# Mutations in a minibinder against a bacterial carbonic anhydrase

The starting design is a 75-residue minibinder with two helices and two strands, modelled against a bacterial carbonic anhydrase.

Target: MPANEIVGLLPGELFVHRNVANVVVHTDLNCLSVIQFAVDVLKVRHVMVVGHYGCGGVKAALNRDRTGLVDIWLRHVRDVHDKHLALVDTLPPERQHDRLCELNVLEQVANVCQTFVIQDAWQRAQPVTVHGWIYGLRDGLMRDLGFTVHRHEDLLPNYVAALAGLQA

Starting design: DDVEALRELISELFREIRRRADDDGDDGDSFWDALQAAAPALLDPLRERLPGGDSRFLLLFSDDDGNFAVIWRRR

Modelled complex:
């Protein structure tokens, strides 16, 4: 039985929801409900989109694997690949998977920022910052990808800067 | 700052959970099972090590099965 929601809520400190390949879309009510509860009710100051290297969903999107209904979720990751072909396809094949994992996190940070939850919070001057992190399975380190957004006006400039930072 | 301290602390936590999963000779699902089983015992020390102040966090995790997690500090 798949564990789409874990009831391991410790005294208000850990709350887990599952989604294939960190896809955040305006029509995903489960993800939106989690973000809304955290922002509107819990008043979190920080939202971290956390991906990982070696993600099978990202690999499947990169290789165009067919996986039935999950293909709808992976289409969003494939859209990320299509948007950034030059950043991915110019790398050696062994590095392309890692780069798409990174780009997917950056894109999902932008998607979180564009949700009505985050936009409304910023419009009412509620402080919330969105971050993009990536977890390294090989060394166990959580890395900051350098895409951090404190307000709507920073979204596009910081996105452009984060894309440039991947190439450095 | 509080965010950087949290990131380092979570890195330490995930390395410990990974080590416990590897000791059981498991497959990929055991990391998240180990996190769920160990979370109460691990979160009490984590709460004491979290940076001070009013900051609260939401973490949205992904793995091969699409997990998300929420971690925040209560006052």

The binder's first strand pairs with the target strand running from His46 to Val50, and its second with the target's Glu13 to His17. Its first helix lies across the target's Trp133, Tyr135 and Met142, while its second reaches the target's Glu13 and Leu14.

All structures and effects described here come from a structural model and are plausible predictions that no experiment has checked. Every mutation is in the binder, and each mutant is compared with the template, the best design up to that point.

## F61Y/F68Y

F61Y/F68Y is predicted to bind better than the starting design and becomes the template. In the first strand, Tyr61 keeps phenylalanine's contact with target Val50 and adds target His52, a polar neighbour that may suit a hydroxyl-bearing ring. In the second, Tyr68 retains target Arg18 but loses target His17 and Asn19. The added contact suggests position 61 as the source of the gain, though neither mutation is tested alone.

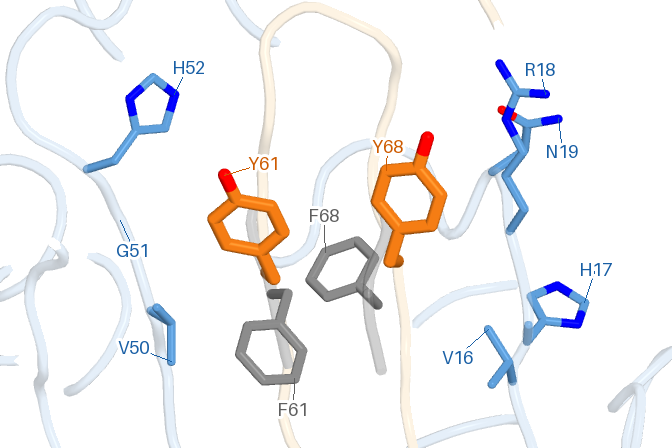
F61Y and F68Y near target Arg18, Val50 and His52, with old side chains gray, new ones orange and target residues blue. Each close-up shows one of several predicted models, with close polar atoms joined by dashes; some don't hold up in repeat predictions, and the text doesn't count them.

## L58Y/Y61V

L58Y/Y61V is far inferior by the score. Tyr58 keeps leucine's contacts with target Ile35, Ala38 and Val47 and adds Val34 and Val44, but binder Leu60 loses target Ile35. Val61 no longer reaches target His52. A large polar ring may fit poorly in the aliphatic pocket around position 58.

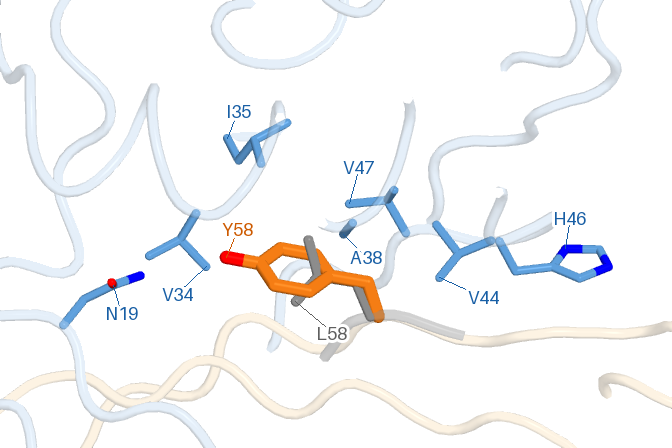
L58Y among target Val34, Ile35, Ala38 and Val47.

## R7W/V70F

R7W/V70F is expected to hurt. In the first helix, Trp7 still lies against target Trp133, Met142 and Asp144, but lacks arginine's hydrogen bond to the Met142 backbone, which binder Ser11 also loses. Phe70 keeps valine's contacts and gains a backbone bond to target Phe15. The lost helix hydrogen bonds may outweigh that gain.

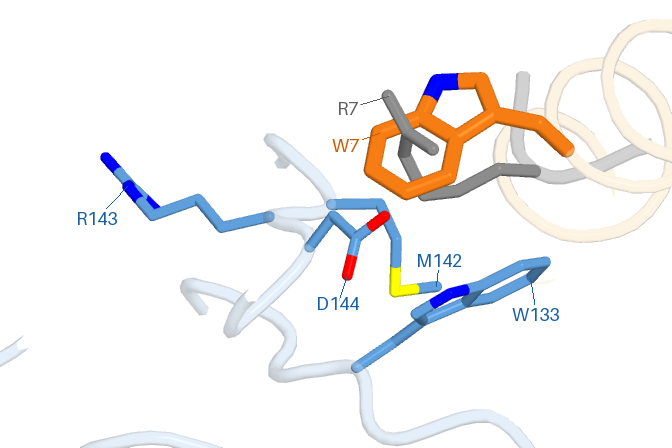
R7W beside target Trp133, Met142 and Asp144.

## L59A/D63T

The model predicts that L59A/D63T impairs binding. Leu59 rests against target Val50, whereas alanine only grazes it, probably leaving hydrophobic surface uncovered. Position 63 stays at the fringe of target His52 with either side chain.

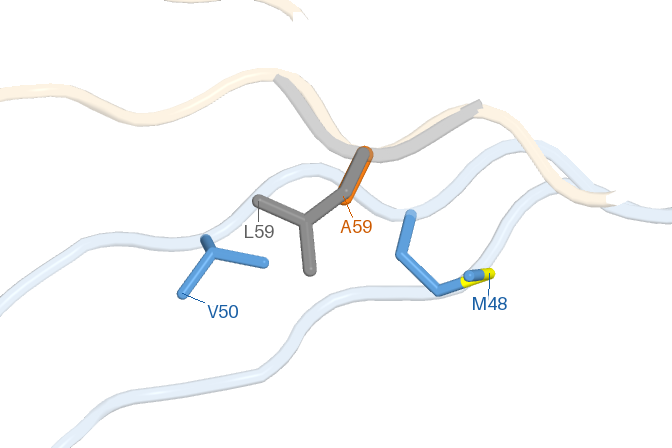
L59A near target Met48 and Val50.

## F14N/R47N

F14N/R47N is predicted to bind far worse. The model cannot place this mutant reliably, so its contacts are unknown. In the template, Phe14 covers target Tyr135 and Met142, and Arg47 forms a salt bridge with target Glu13. Small, neutral asparagine is unlikely to fill either role.

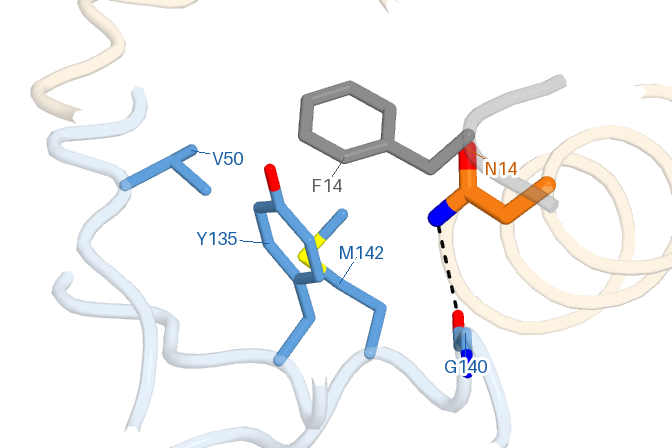
F14N with target Val50, Tyr135 and Met142.

## R15M/I71T

By the score, R15M/I71T is inferior. Met15 stays beside target Gly140 but cannot make arginine's hydrogen bond to its backbone. Thr71 keeps the strand pairing with target Phe15 but loses isoleucine's contacts with target Phe37 and Ala38, a nonpolar patch that probably prefers the larger, hydrophobic residue.

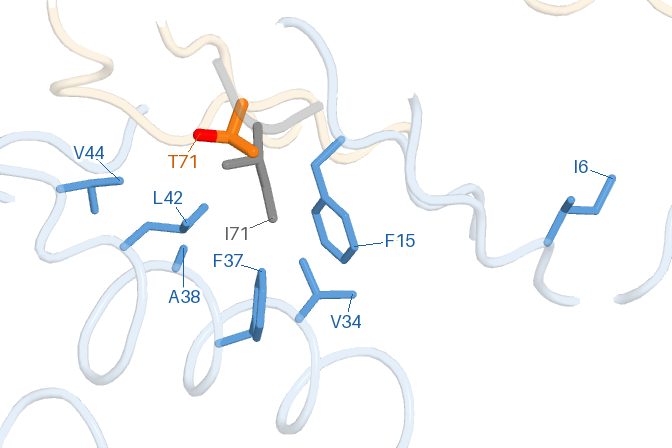
I71T facing target Phe15, Phe37, Ala38 and Leu42.

## S11L/R56E/W72F

S11L/R56E/W72F is expected to hurt badly. Leu11 trades serine's hydrogen bond to the target Met142 backbone for nonpolar contacts. Glu56, in the loop before the first strand, loses arginine's backbone pairing with target Arg45 and His46. Phe72 keeps target Leu14 but leaves Glu13. Several parts of the interface change together, so the cause cannot be assigned.

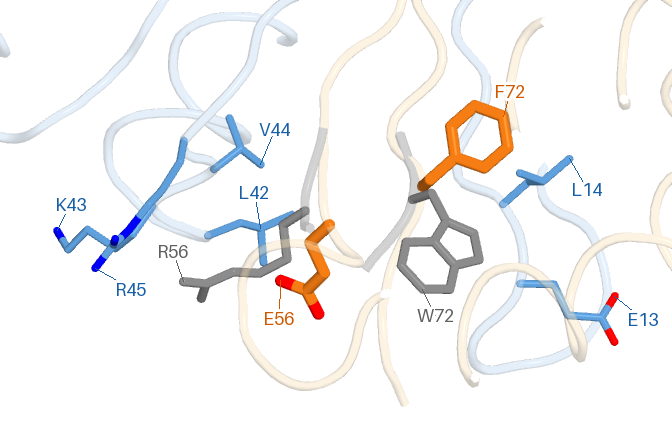
R56E and W72F with target Glu13, Leu14, Val44 and Arg45.

## F14M/F57Y

F14M/F57Y is predicted to bind worse. Met14 still touches target Tyr135 and Met142, and Tyr57 still touches target His46 and Met48. These unchanged contacts do not explain the result.

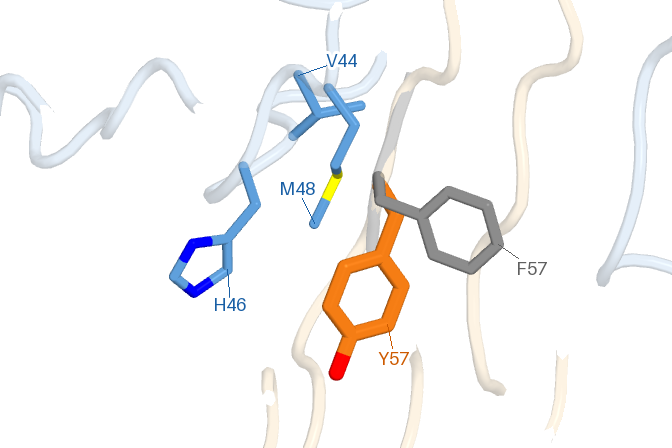
F57Y beside target His46 and Met48.

## Q36I/Y61L

The score ranks Q36I/Y61L as inferior. Ile36 gives the second helix a contact with target Val16, where glutamine only brushed target Leu9. Leu61, like valine earlier, holds target Val50 but misses His52, which supports a role for tyrosine's longer reach.

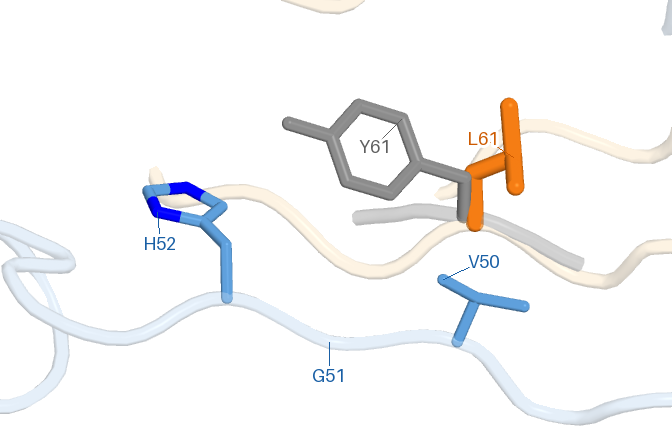
Y61L near target Val50 and His52.

## S62Q/N67T

S62Q/N67T is predicted to improve binding, and both mutations enter the template. Gln62 preserves serine's backbone pairing with target Val50, while its longer side chain reaches target Trp73 and hydrogen-bonds to target Gln108. Thr67 keeps the pairing with target Asn19 and Val20, exchanging asparagine's side-chain hydrogen bonds for nonpolar contact with Val20. Either change could account for the gain.

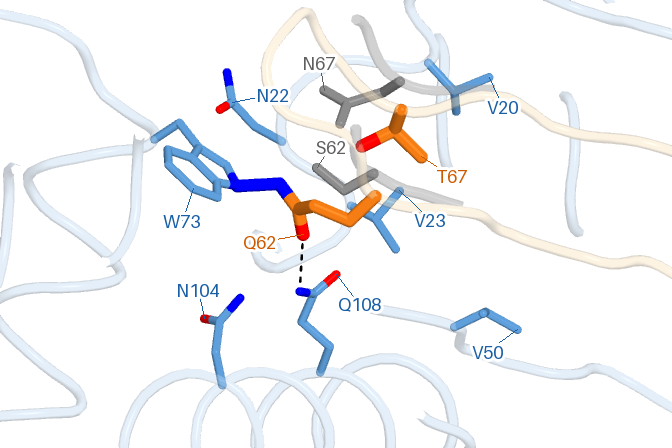
S62Q and N67T with target Val20, Val50, Trp73 and Gln108.

## W32E/W72Y

W32E/W72Y is superior by the score and is carried forward. In the second helix, Glu32 gives up tryptophan's contact with target Val7 but stays against target Val16 and Arg18, whose positive charge may favor it. Tyr72 touches target Leu14 as well as Glu13, the tryptophan's only partner in the template.

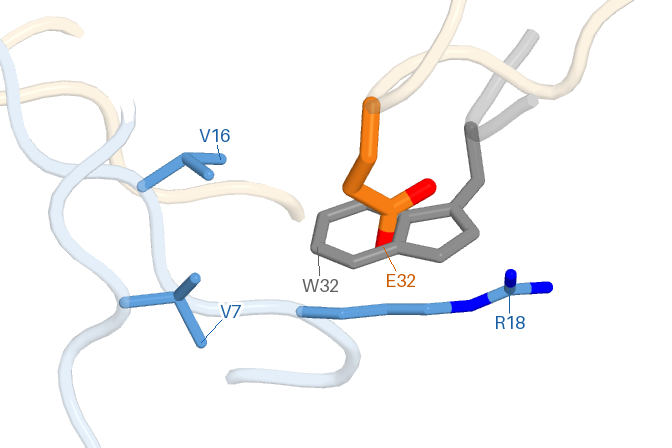
W32E near target Val7, Val16 and Arg18.

## F57Y/R73Y

F57Y/R73Y is expected to hurt. Tyr57 again has the same neighbours as phenylalanine. At the end of the second strand, Tyr73 loses arginine's hydrogen bond to the target Gly12 backbone and its contact with target Phe15, plausibly loosening that end.

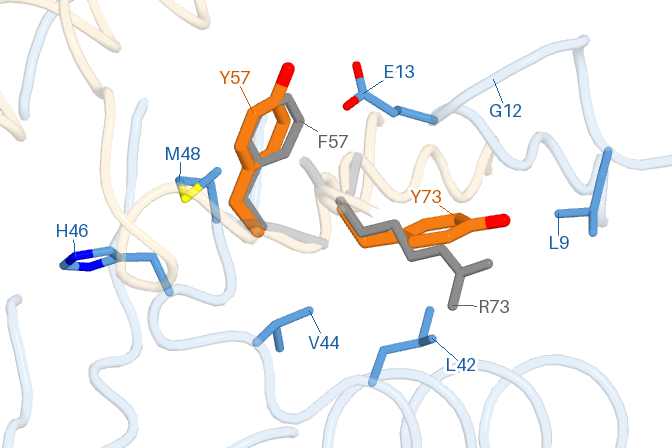
F57Y and R73Y with target Gly12, Glu13, His46 and Met48.

## F14L/A69S

F14L/A69S leaves predicted binding about the same, and the template stands. Leu14 keeps target Tyr135 but loses Val50 and Met142, while binder Arg7 gains a salt bridge with target Asp144, perhaps compensating. Ser69, like alanine, pairs with target His17 through its backbone.

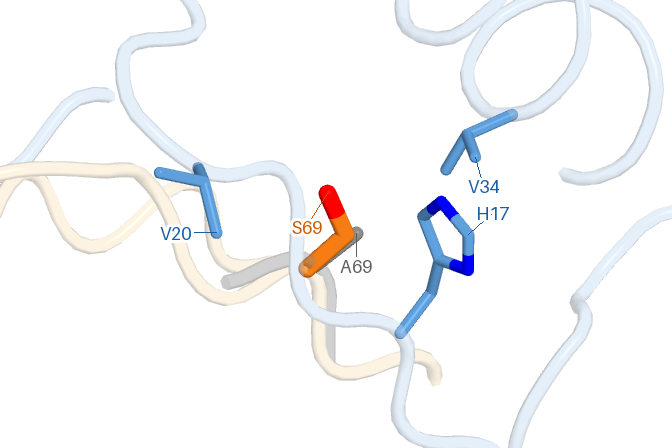
A69S beside target His17.

## F14L/L42F/D64E

F14L/L42F/D64E is predicted to bind better and becomes the template. Leu14 loses target Val50 but this time holds both Tyr135 and Met142, and the binder's Arg7 again bridges to target Asp144. Phe42 only skims target Leu14, where leucine had no stable contact. In the loop between the strands, Glu64 keeps aspartate's hydrogen bond to target His52 and swaps one to target Gly56 for contact with Cys55. Since F14L/A69S was neutral, the other two mutations may supply the gain.

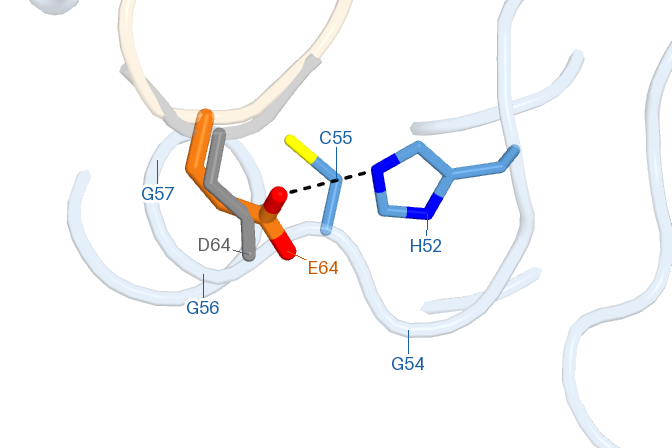
D64E near target His52, Cys55 and Gly56.

## R7K/R15M/F57Y

R7K/R15M/F57Y is predicted to impair binding severely. Lys7 preserves arginine's contacts, including the salt bridge to target Asp144, and Tyr57 preserves phenylalanine's. Met15 loses the hydrogen bond to the target Gly140 backbone, as does binder Ser11. The first helix may therefore be less well anchored, though this may not explain so large a drop.

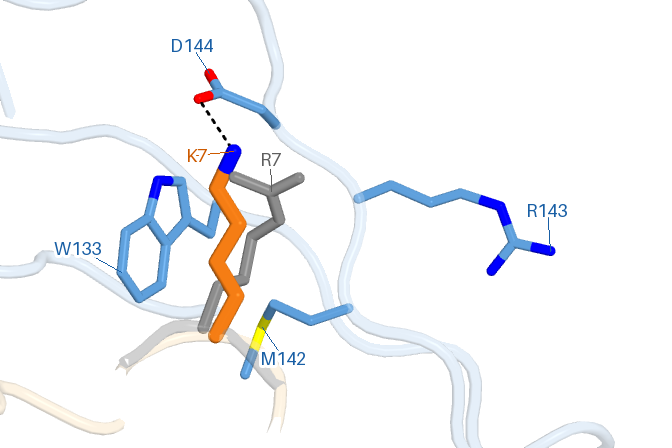
R7K with target Trp133, Met142 and Asp144.

## R56S/A69S

R56S/A69S scores about level with the template and is not kept. Ser56 loses target Lys43 but, unlike glutamate earlier, maintains the backbone pairing with target Arg45 and His46. Ser69 again pairs with target His17. Both positions seem to contribute mainly through their backbones.

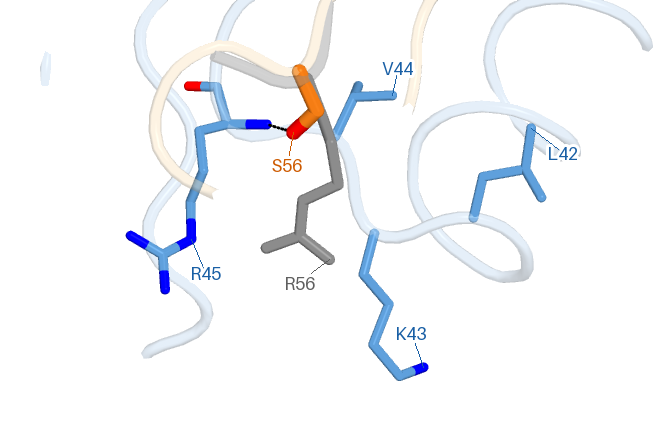
R56S near target Lys43, Val44 and Arg45.

## What the predictions favor

The best design combines F14L, W32E, L42F, F61Y, S62Q, D64E, N67T, F68Y and W72Y. It is far superior to the starting design by the score, and its interface is modelled with confidence.

Final design: DDVEALRELISELLREIRRRADDDGDDGDSFEDALQAAAPAFLDPLRERLPGGDSRFLLLYQDEDGTYAVIYRRR

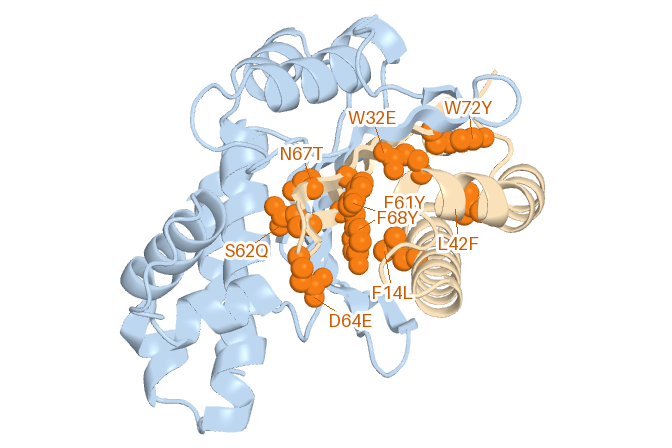
The final complex, with the target pale blue, the binder pale orange and side chains that differ from the start as orange spheres.

Because mutations always come in groups, preferences at single positions are inferences. The predictions favor two strands paired with the target's backbone and supported by hydrophobic side chains: binder Leu58 in the pocket at target Ile35, Leu59 against target Val50, and Ile71 against target Phe15 and Phe37. Around the turn, they favor binder Tyr61 and Glu64 reaching target His52, Gln62 reaching target Gln108, and Thr67 beside target Val20. Binder Arg73 holds the far end at target Gly12, next to Tyr72 on target Glu13 and Leu14.

In the helices, the model favors leucine or phenylalanine at binder position 14 over target Tyr135, with binder Arg7, Ser11 and Arg15 making polar contacts along target Gly140 to Asp144. Opposite charges pair binder Glu32 with target Arg18 and binder Arg47 with target Glu13.

The predictions argue against shrinking binder positions 59, 61 or 71, removing hydrogen-bond donors at 11 or 15, placing asparagine at 14 and 47, or introducing tyrosine at 57 or 58. Serine appears tolerated at 56 and 69, provided the backbone pairing survives.